# Recognition of the acetylase RimI by a nanobody

The target was RimI from Hyphomicrobiales, an enzyme that acetylates ribosomal protein S18. Its binding site comprised the N-terminal strand, a neighbouring loop and parts of the nearby helices. All structures and outcomes here were model predictions, and experiments might show different effects.

Target sequence: MSAVVIDIRYAEHSDATAIADVHERSWSEAYAGILPAVALRQMVARHGPRHWVEVIGRRRNVLVLEVGGVIAGYATFGVARQRSHARTAEIYELYLLPEYQGIGGGRLLFEETCRTLKERGFTRLIVRALTENARALEFYERRGGEIRSMAQTLFGERRMPVAVFSFKL

Starting nanobody sequence: QLQLVESGGGLVQAGGSMRLSCAASGFSDNDIFGWHRQAPGKQRELVAKIYGGSTYYDDSVKGRFTISRDNTKNTVYLQMNSLKVEDTAVYYCAALKESRSNYILYWGQGTQVTVSS

This is the structural model for those sequences.
């Protein structure tokens, strides 16, 4: 029998390359066949290590999932980007390496992000998920999310429909 | 002492059935249990998990595999029916246990399942 420690912590600048790898691999798996191939490649190219160094250095708005010393996932979050109720937060991204999905890491990462946001005084959380991403829709429904609206987002020149989930913190 | 001990693997013909067992000594009803598998040259993947009364199955095994738990024996089972050659893998029992300020993921040794055509 072997054991592996799972820890969730704020990202540090030294994590930037590992987070970029998580983004590339998780997006390539999740969105191949959903997003236009050119748009997917452009999003991945824009989210390299330099991007992550910049993001991490701003506001401590990135958590990482560490499994036995390996950065296996991350979440980005902050103030909700659209007009909404005061004290509303948003999870912008939550992704895991494919081989680390299914060990409960996604749930743990989501729960710790919610706890962090609640400690900062937020009372509501929204998450936007592509309606074509069945895995994400199922995940947020299981976490108790309620779809409050439907919206659209752009990837390249293509409008993609999204569901806007709401959670009470 | 905590232990995860798999048993029940072996050779089986395609279309056949097999049951895997995981003796989970020292674990409780609050722990999350799962079966994962790893085929040669592939990443380890979740097959099924159980937490309380809730179950989850990977799409590739849904309708063919059943995870269950005997709380009195603290044993987790994976019943595998209608086996296919692509089910050939090492199957690992896993348990996720909350500890003080973090979580610990425990893995068993694994048991080989080989499905012949």
């Amino acid at each position: 029998m072997s054991a592996v420690v799972i820890d969730i912590r704020y990202a540090e600048h030294s994590d930037a390359t590992a987070i970029a790898d998580v983004h590339e691999r998780s997006w390539s798996e999740a969105y191949a066949g959903i997003l236009p191939a050119v748009a997917l490649r452009q999003m991945v190219a824009r989210h390299g290590p330099r991007h992550w160094v910049e993001v991490i250095g701003r506001r401590r708005n990135v958590l990482v999932l560490e499994v036995g010393g390996v950065i296996a996932g991350y979440a980005t979050f902050g103030v909700a980007r659209q007009r909404s109720h005061a004290r509303t937060a948003e999870i912008y991204e939550l992704y895991l390496l494919p081989e680390y999905q299914g060990i409960g890491g996604g749930r743990l990462l989501f729960e710790e992000t919610c706890r962090t946001l609640k400690e900062r005084g937020f009372t509501r959380l929204i998450v936007r998920a592509l309606t074509e991403n069945a895995r994400a829709l199922e995940f947020y429904e299981r976490r108790g999310g309620e779809i409050r609206s439907m919206a659209q987002t752009l990837f390249g020149e293509r409008r993609m429909p999204v569901a806007v989930f709401s959670f009470k913190l | 002492q905590l232990q995860l001990v798999e048993s029940g693997g072996g050779l089986v013909q395609a279309g056949g059935s097999m049951r895997l067992s995981c003796a989970a000594s020292g674990f409780s009803d609050n722990d999350i249990f799962g079966w994962h598998r790893q085929a040669p040259g592939k990443q380890r993947e979740l097959v099924a998990k159980i937490y309380g009364g809730s179950t989850y199955y990977d799409d590739s095994v849904k309708g063919r595999f059943t995870i269950s738990r005997d709380n009195t024996k603290n044993t987790v089972y994976l019943q595998m029916n209608s086996l296919k050659v692509e089910d050939t893998a090492v199957y690992y029992c896993a348990a996720l246990k909350e500890s003080r300020s973090n979580y610990i993921l425990y893995w068993g040794q694994g048991t080989q399942v080989t499905v012949s055509s």

Residues are numbered sequentially along each chain, not by an antibody scheme. CDR1, CDR2 and CDR3 are the nanobody's variable loops.

## 1. I32→V

In CDR1, binder I32 only grazed target R107. With valine in its place, predicted binding was improved, and the substitution was carried forward. V32, one carbon smaller, made the same marginal contact, so the contacts did not explain the gain.

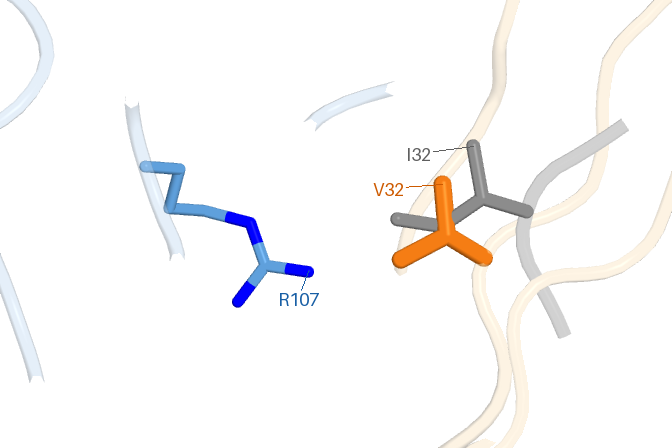
I32→V beside target R107, with the old side chain in gray, the new one in orange and the target in blue. Dashes in these pictures mark polar contacts in a single prediction; a bond that most other predictions lack is treated as absent in the text.

## 2. V32→Q + R100→G + N102→L

Binder V32 lay at the edge of target R107, while in CDR3, R100 had no steady partner and N102 rested against target V5. The modelled interaction got much stronger, and this became the best design so far.

Q32 formed hydrogen bonds to target R107 and the backbone of target I103. Binder Y51, itself unchanged, now lay against R107 and hydrogen-bonded to it. L102 touched target D7 as well as V5, and G100 made no lasting contact. Glutamine's amide can both donate and accept hydrogen bonds, so it may have organized the region around R107, although no single substitution could be credited.

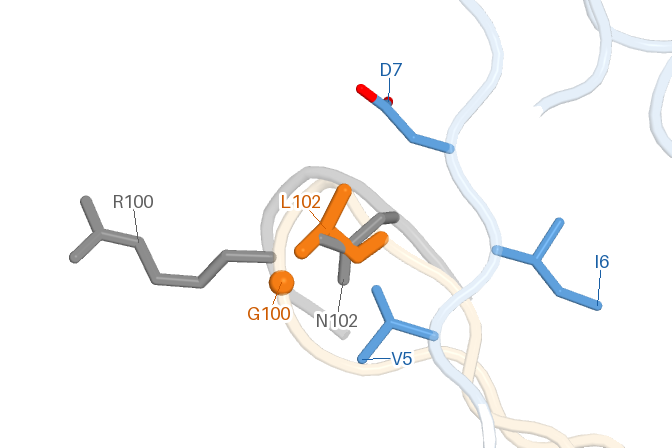
N102→L and R100→G with target V5, I6 and D7.

## 3. Q32→V + Y51→Q + I104→V

Binder Q32 and Y51, the latter in CDR2, both hydrogen-bonded to target R107, and Q32 also reached the target I103 backbone. In CDR3, I104 brushed target A3 and V4. The variant was far less likely to bind, by the model, and was set aside.

V32 touched I103 but could supply neither side-chain hydrogen bond, Q51 scarcely reached R107, and V104 remained peripheral. Loss of the polar network was the likely cause.

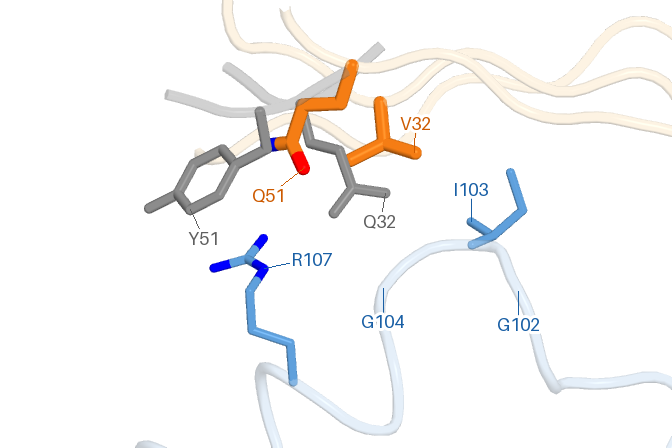
Q32→V and Y51→Q with target G102, I103, G104 and R107.

## 4. F33→M + I104→V

Binder F33, in CDR1, had no persistent target contact, and I104 only skimmed target A3 and V4. The modelled interface deteriorated, so neither substitution was kept.

V104 settled against A3, while M33 still had no partner. These contacts did not account for the decline. The phenylalanine ring might have supported the nanobody's fold beside Q32, but its effect was not isolated.

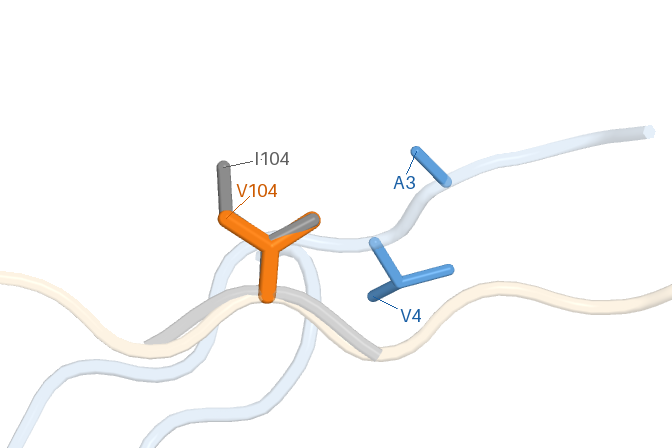
I104→V beside target A3 and V4.

## 5. T55→P + Y106→R

The backbone of binder T55, in CDR2, hydrogen-bonded to target R142, and Y106 in CDR3 covered target M1 and A3. Predicted binding was greatly reduced, and the pair was discarded.

The variant could not be placed reliably on the target, leaving its contacts unknown. Proline may have distorted CDR2, or the charged arginine may have been a poor replacement for a ring lying on nonpolar side chains.

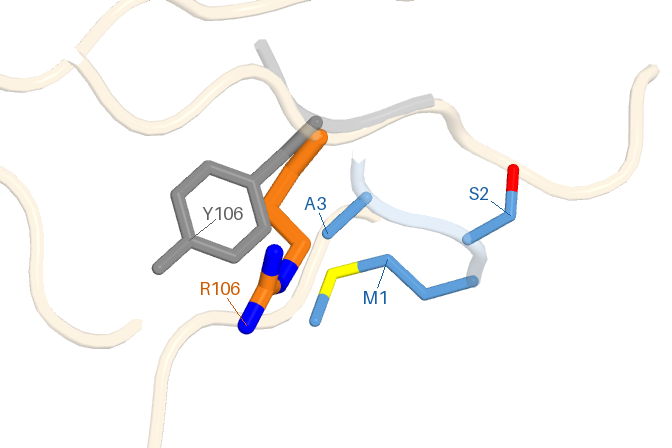
Y106→R near target M1, S2 and A3, with the variant superimposed on the earlier design's pose.

## 6. S54→G

Binder S54, in CDR2, made only glancing contact with target R142. Glycine here was predicted to destabilize the complex severely, and serine stayed.

G54 had no steady contact, and the effects spread further. Binder Q32 lost its bond to the target I103 backbone, and binder Y51 lost both its bond and its packing with target R107. A new contact between binder Q43 and target E99 did not compensate. Glycine's flexibility may have loosened CDR2 and shifted how the nanobody sat.

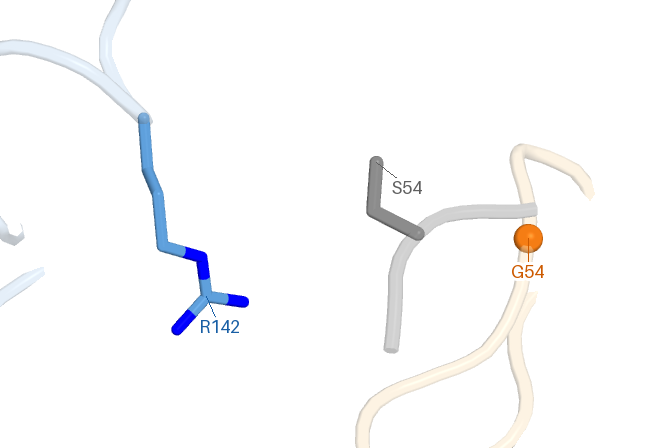
S54→G beside target R142.

## 7. Y51→T

Binder Y51 lay along target R107 and hydrogen-bonded to it. The modelled interaction got weaker with threonine, which was not adopted. T51 made no lasting target contact. Although it retained a hydroxyl group, it was probably too short to reach the arginine.

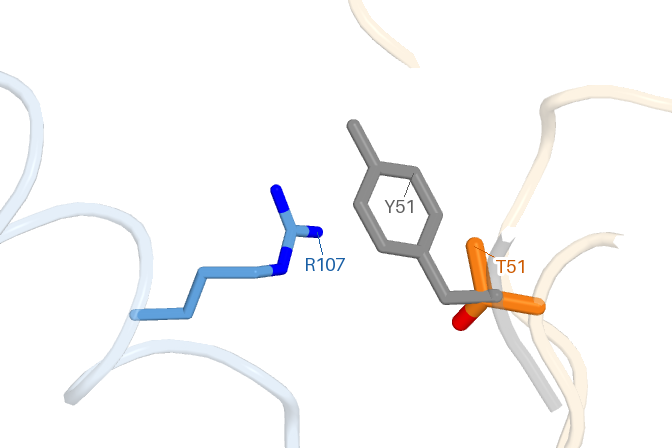
Y51→T beside target R107.

## 8. Y56→D + L102→N

Binder Y56, in CDR2, leaned on target R142, and binder L102 touched target V5 and D7. Predicted binding was essentially unchanged, and the best design so far was retained.

D56 stayed against R142 and formed a salt bridge with it, but also came close to the negatively charged target E138. N102 kept only the V5 contact. The new attraction may have been offset by repulsion or lost packing, or each substitution may simply have mattered little.

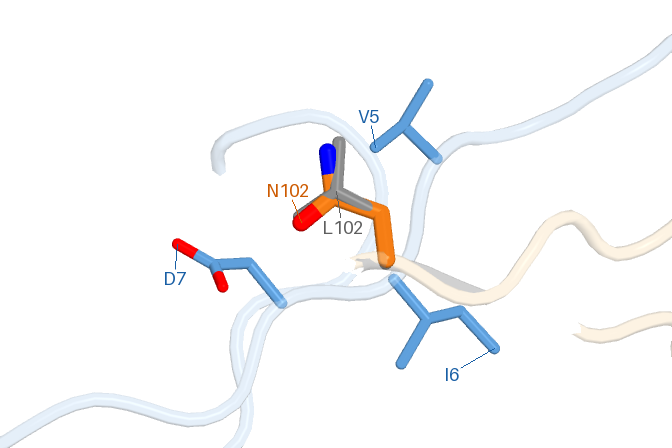
L102→N with target V5, I6 and D7.

## 9. Y51→Q + I104→V

Binder Y51 gave target R107 both a hydrogen bond and a surface to rest on, whereas I104 hardly touched target A3 and V4. By the model, this variant was less likely to bind, and it was dropped.

Q51 kept a hydrogen bond to R107 without the packing, and V104 stayed marginal, suggesting that the aromatic ring itself was useful. The larger decline in trial 3, which differed only by Q32→V, also pointed to a contribution from Q32.

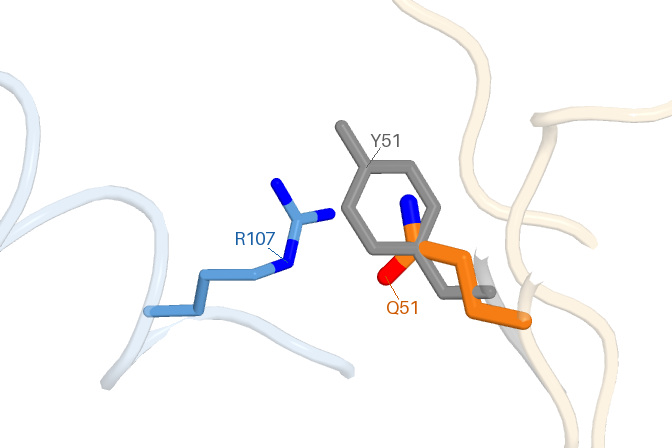
Y51→Q beside target R107.

## 10. S54→G + T55→I

Both binder residues met target R142, S54 faintly and T55 through a backbone hydrogen bond. The modelled interface deteriorated sharply, and both original residues were retained.

Neither G54 nor I55 held a steady contact. As in trial 6, binder Q32 lost its bond to target I103, and binder Y51 disengaged from target R107. The repeated pattern suggested that glycine was enough to cause the damage.

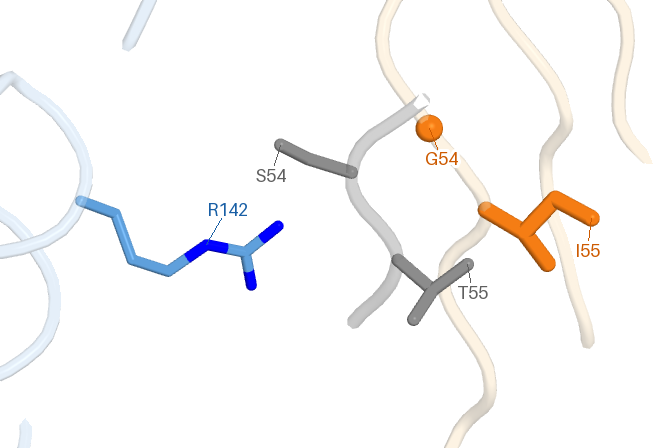
S54→G and T55→I beside target R142.

## 11. Q32→V + S99→E + L102→N

Binder Q32 bridged target I103 and R107. In CDR3, S99 had no regular partner and L102 lay against target V5 and D7. Together, the substitutions made the modelled interaction much weaker, and none was kept.

V32 merely grazed R107, binder Y51 lost its hydrogen bond to that arginine, and neither new CDR3 residue engaged the target. Binder Q43 and L105 gained contacts with target E99 and I6, respectively. Disruption around R107 was again a plausible cause, though the lost packing at binder position 102 could have contributed.

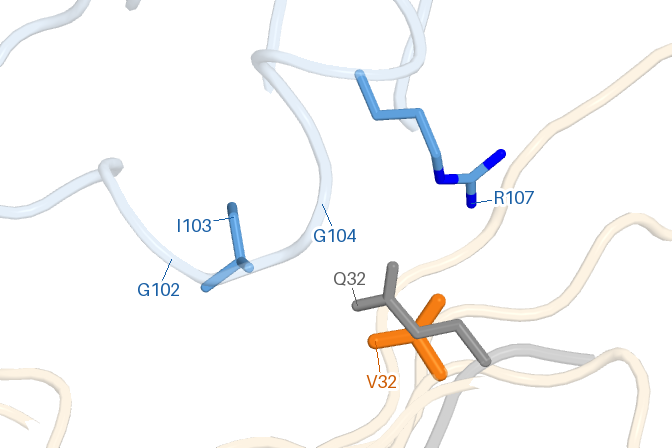
Q32→V with target G102, I103, G104 and R107.

## 12. Q32→K + I104→F

Binder Q32 hydrogen-bonded to target I103 and R107, while I104 sat at the fringe of target A3 and V4. The pair was predicted to destabilize the complex greatly and was rejected.

F104 pressed against target A3 and V5, and binder L105 and Y106 gained contacts along the same strand. However, K32 found no steady partner, binder Y51 left target R107, and binder L96 left target G104. Lysine's charged amine cannot accept a hydrogen bond and may have been repelled by R107. Extra packing on the strand apparently could not replace the lost network.

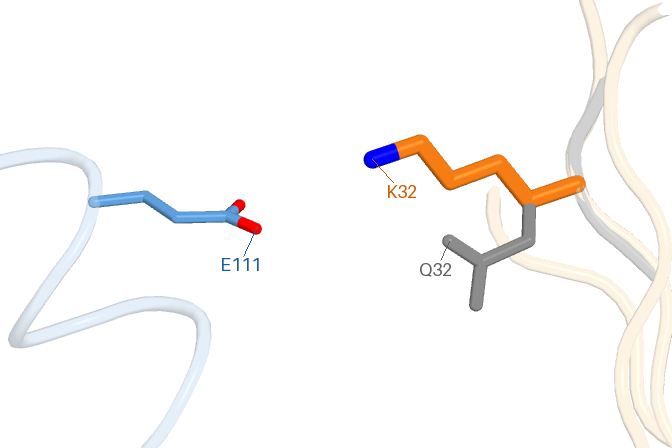
Q32→K with target E111, the old binder being superimposed on the new pose.

## 13. L96→Q + L105→V

In CDR3, binder L96 nestled against target G104 and L108. Binder L105 touched target I103 and shared a backbone hydrogen bond with target V4. The model made this variant far less likely to bind, so both leucines stayed.

No dependable arrangement of the complex emerged. A polar amide on a nonpolar patch could have been costly, as could a shorter side chain reaching toward I103, but the two effects could not be separated.

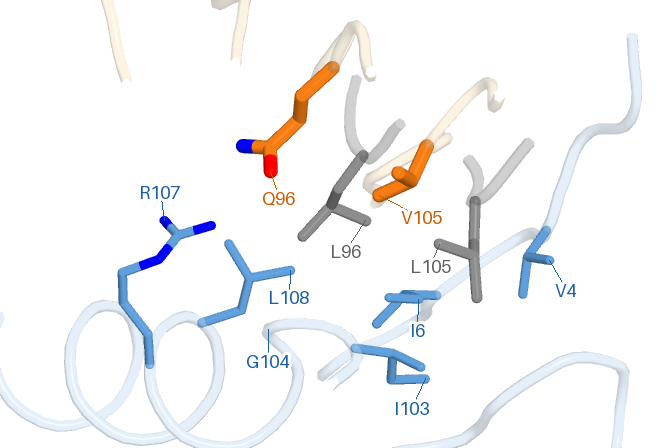
L96→Q and L105→V with target V4, I6, I103, G104, R107 and L108.

## 14. S99→E + I104→V

Binder S99 had no stable target contact, and I104 lightly touched target A3 and V4. The modelled interface improved, and the variant became the best design so far.

Binder E99 remained unengaged and V104 still only brushed A3 and V4, so the contacts offered no explanation. A change in CDR3 conformation or long-range electrostatics was possible. Both substitutions had appeared in poorer variants, showing why a combination's outcome cannot be assigned to each member.

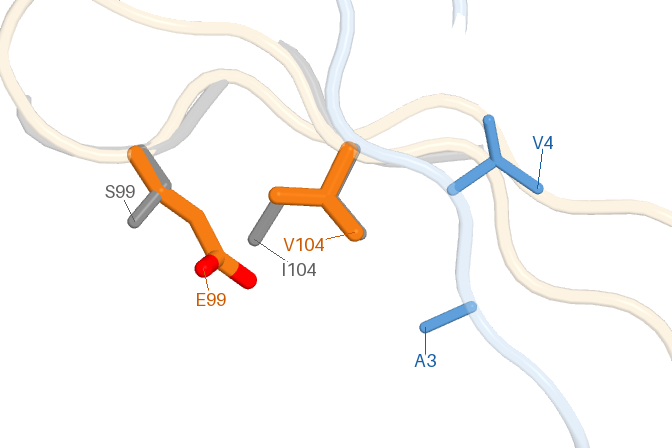
S99→E and I104→V with target A3 and V4.

## 15. T55→I

Binder T55 hydrogen-bonded through its backbone to target R142. Isoleucine left predicted binding about the same, and threonine was retained.

I55 preserved the bond, presumably because it did not depend on the threonine hydroxyl. This supported the inference that glycine had caused the decline in trial 10.

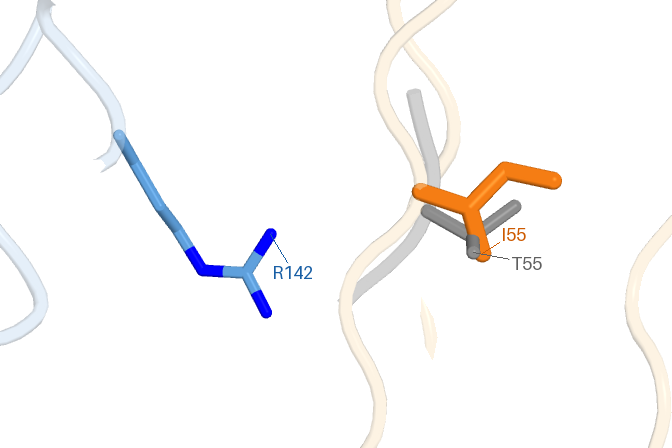
T55→I beside target R142.

## 16. L105→W + Y106→D

Binder L105 paired with the backbone of target V4 and touched target I103, while Y106 lay over target M1 and A3. Predicted binding was sharply reduced, and the substitutions were not carried forward.

The nanobody's position was too uncertain to assign contacts. Tryptophan may have crowded the space beside I103, or aspartate may have put an unfavorable charge on a nonpolar surface. Either could have disturbed the strand pairing.

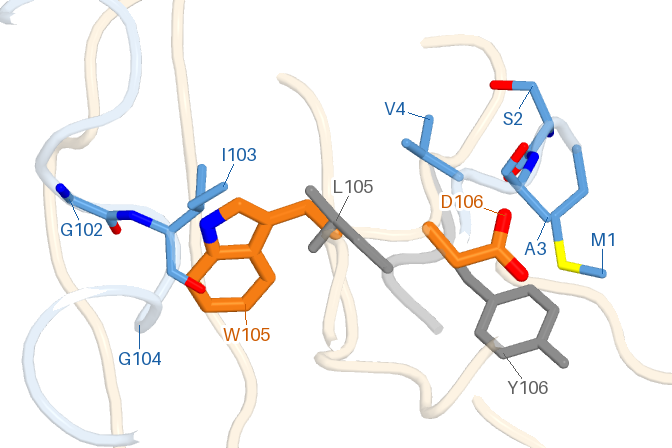
L105→W and Y106→D near target M1 to V4 and G102 to G104, with the variant superimposed on the earlier design's pose.

## 17. Y51→R + L96→Q

Binder Y51 held target R107 through packing and a hydrogen bond, and binder L96 contacted target G104 and L108. The modelled interaction got far weaker, leaving the best design so far in place.

No trustworthy binding geometry was obtained. R51 might have repelled R107, and Q96 might have suited the nonpolar patch poorly. L96→Q had also accompanied a large decline in trial 13, but was never tested alone.

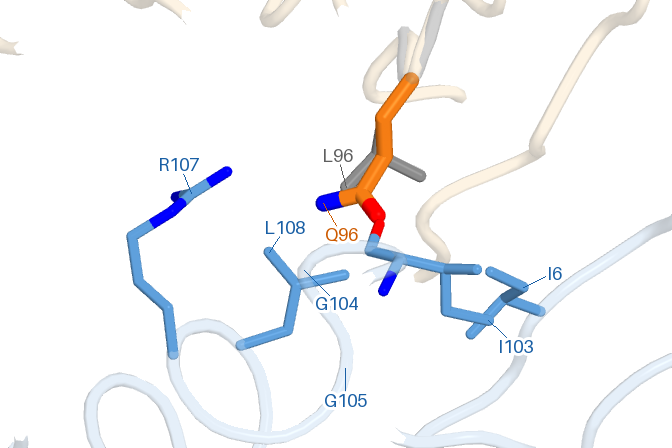
L96→Q near target I6, I103, G104, R107 and L108, with the variant superimposed on the earlier design's pose.

## The final design and the target's preferences

The overall best design came from trial 14. It carried I32→Q + S99→E + R100→G + N102→L + I104→V and, by the model, was far more likely to bind than the starting nanobody. Its interface was predicted with confidence.

Final nanobody sequence: QLQLVESGGGLVQAGGSMRLSCAASGFSDNDQFGWHRQAPGKQRELVAKIYGGSTYYDDSVKGRFTISRDNTKNTVYLQMNSLKVEDTAVYYCAALKEEGSLYVLYWGQGTQVTVSS

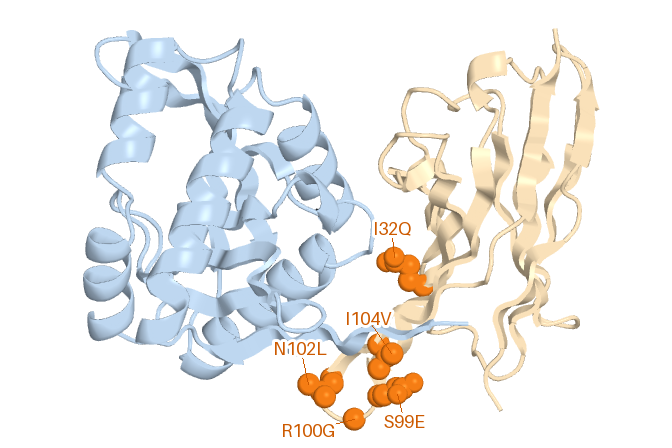
The whole final complex, with the target in pale blue, the binder in pale orange and side chains that differ from the start as orange spheres.

The predictions favored a binder that paired with the target's N-terminal strand, with backbone hydrogen bonds from binder Y103, L105 and W107 to target I6, V4 and S2, respectively. Nonpolar and aromatic side chains surrounded this pairing: binder L96 on target G104 and L108, Y103 on I6 and L108, L105 on I103, and Y106 on M1 and A3. Binder framework residues L4, H36 and L46 added packing but were not varied.

At target R107, the predictions favored neutral hydrogen-bonding partners: glutamine at binder position 32, which also reached the target I103 backbone, and tyrosine at 51, which added an aromatic face. Serine at binder position 54 appeared to support this arrangement indirectly. There was more latitude near target R142, where T55→I was tolerated, as was Y56→D when paired with L102→N.

The predictions argued against glycine at binder position 54, loss of the ring at 51, and valine or lysine in place of Q32. They also disfavored variants with a polar residue at 96, a smaller or bulkier one at 105, or a charge at 106, although those changes were tested only in combinations.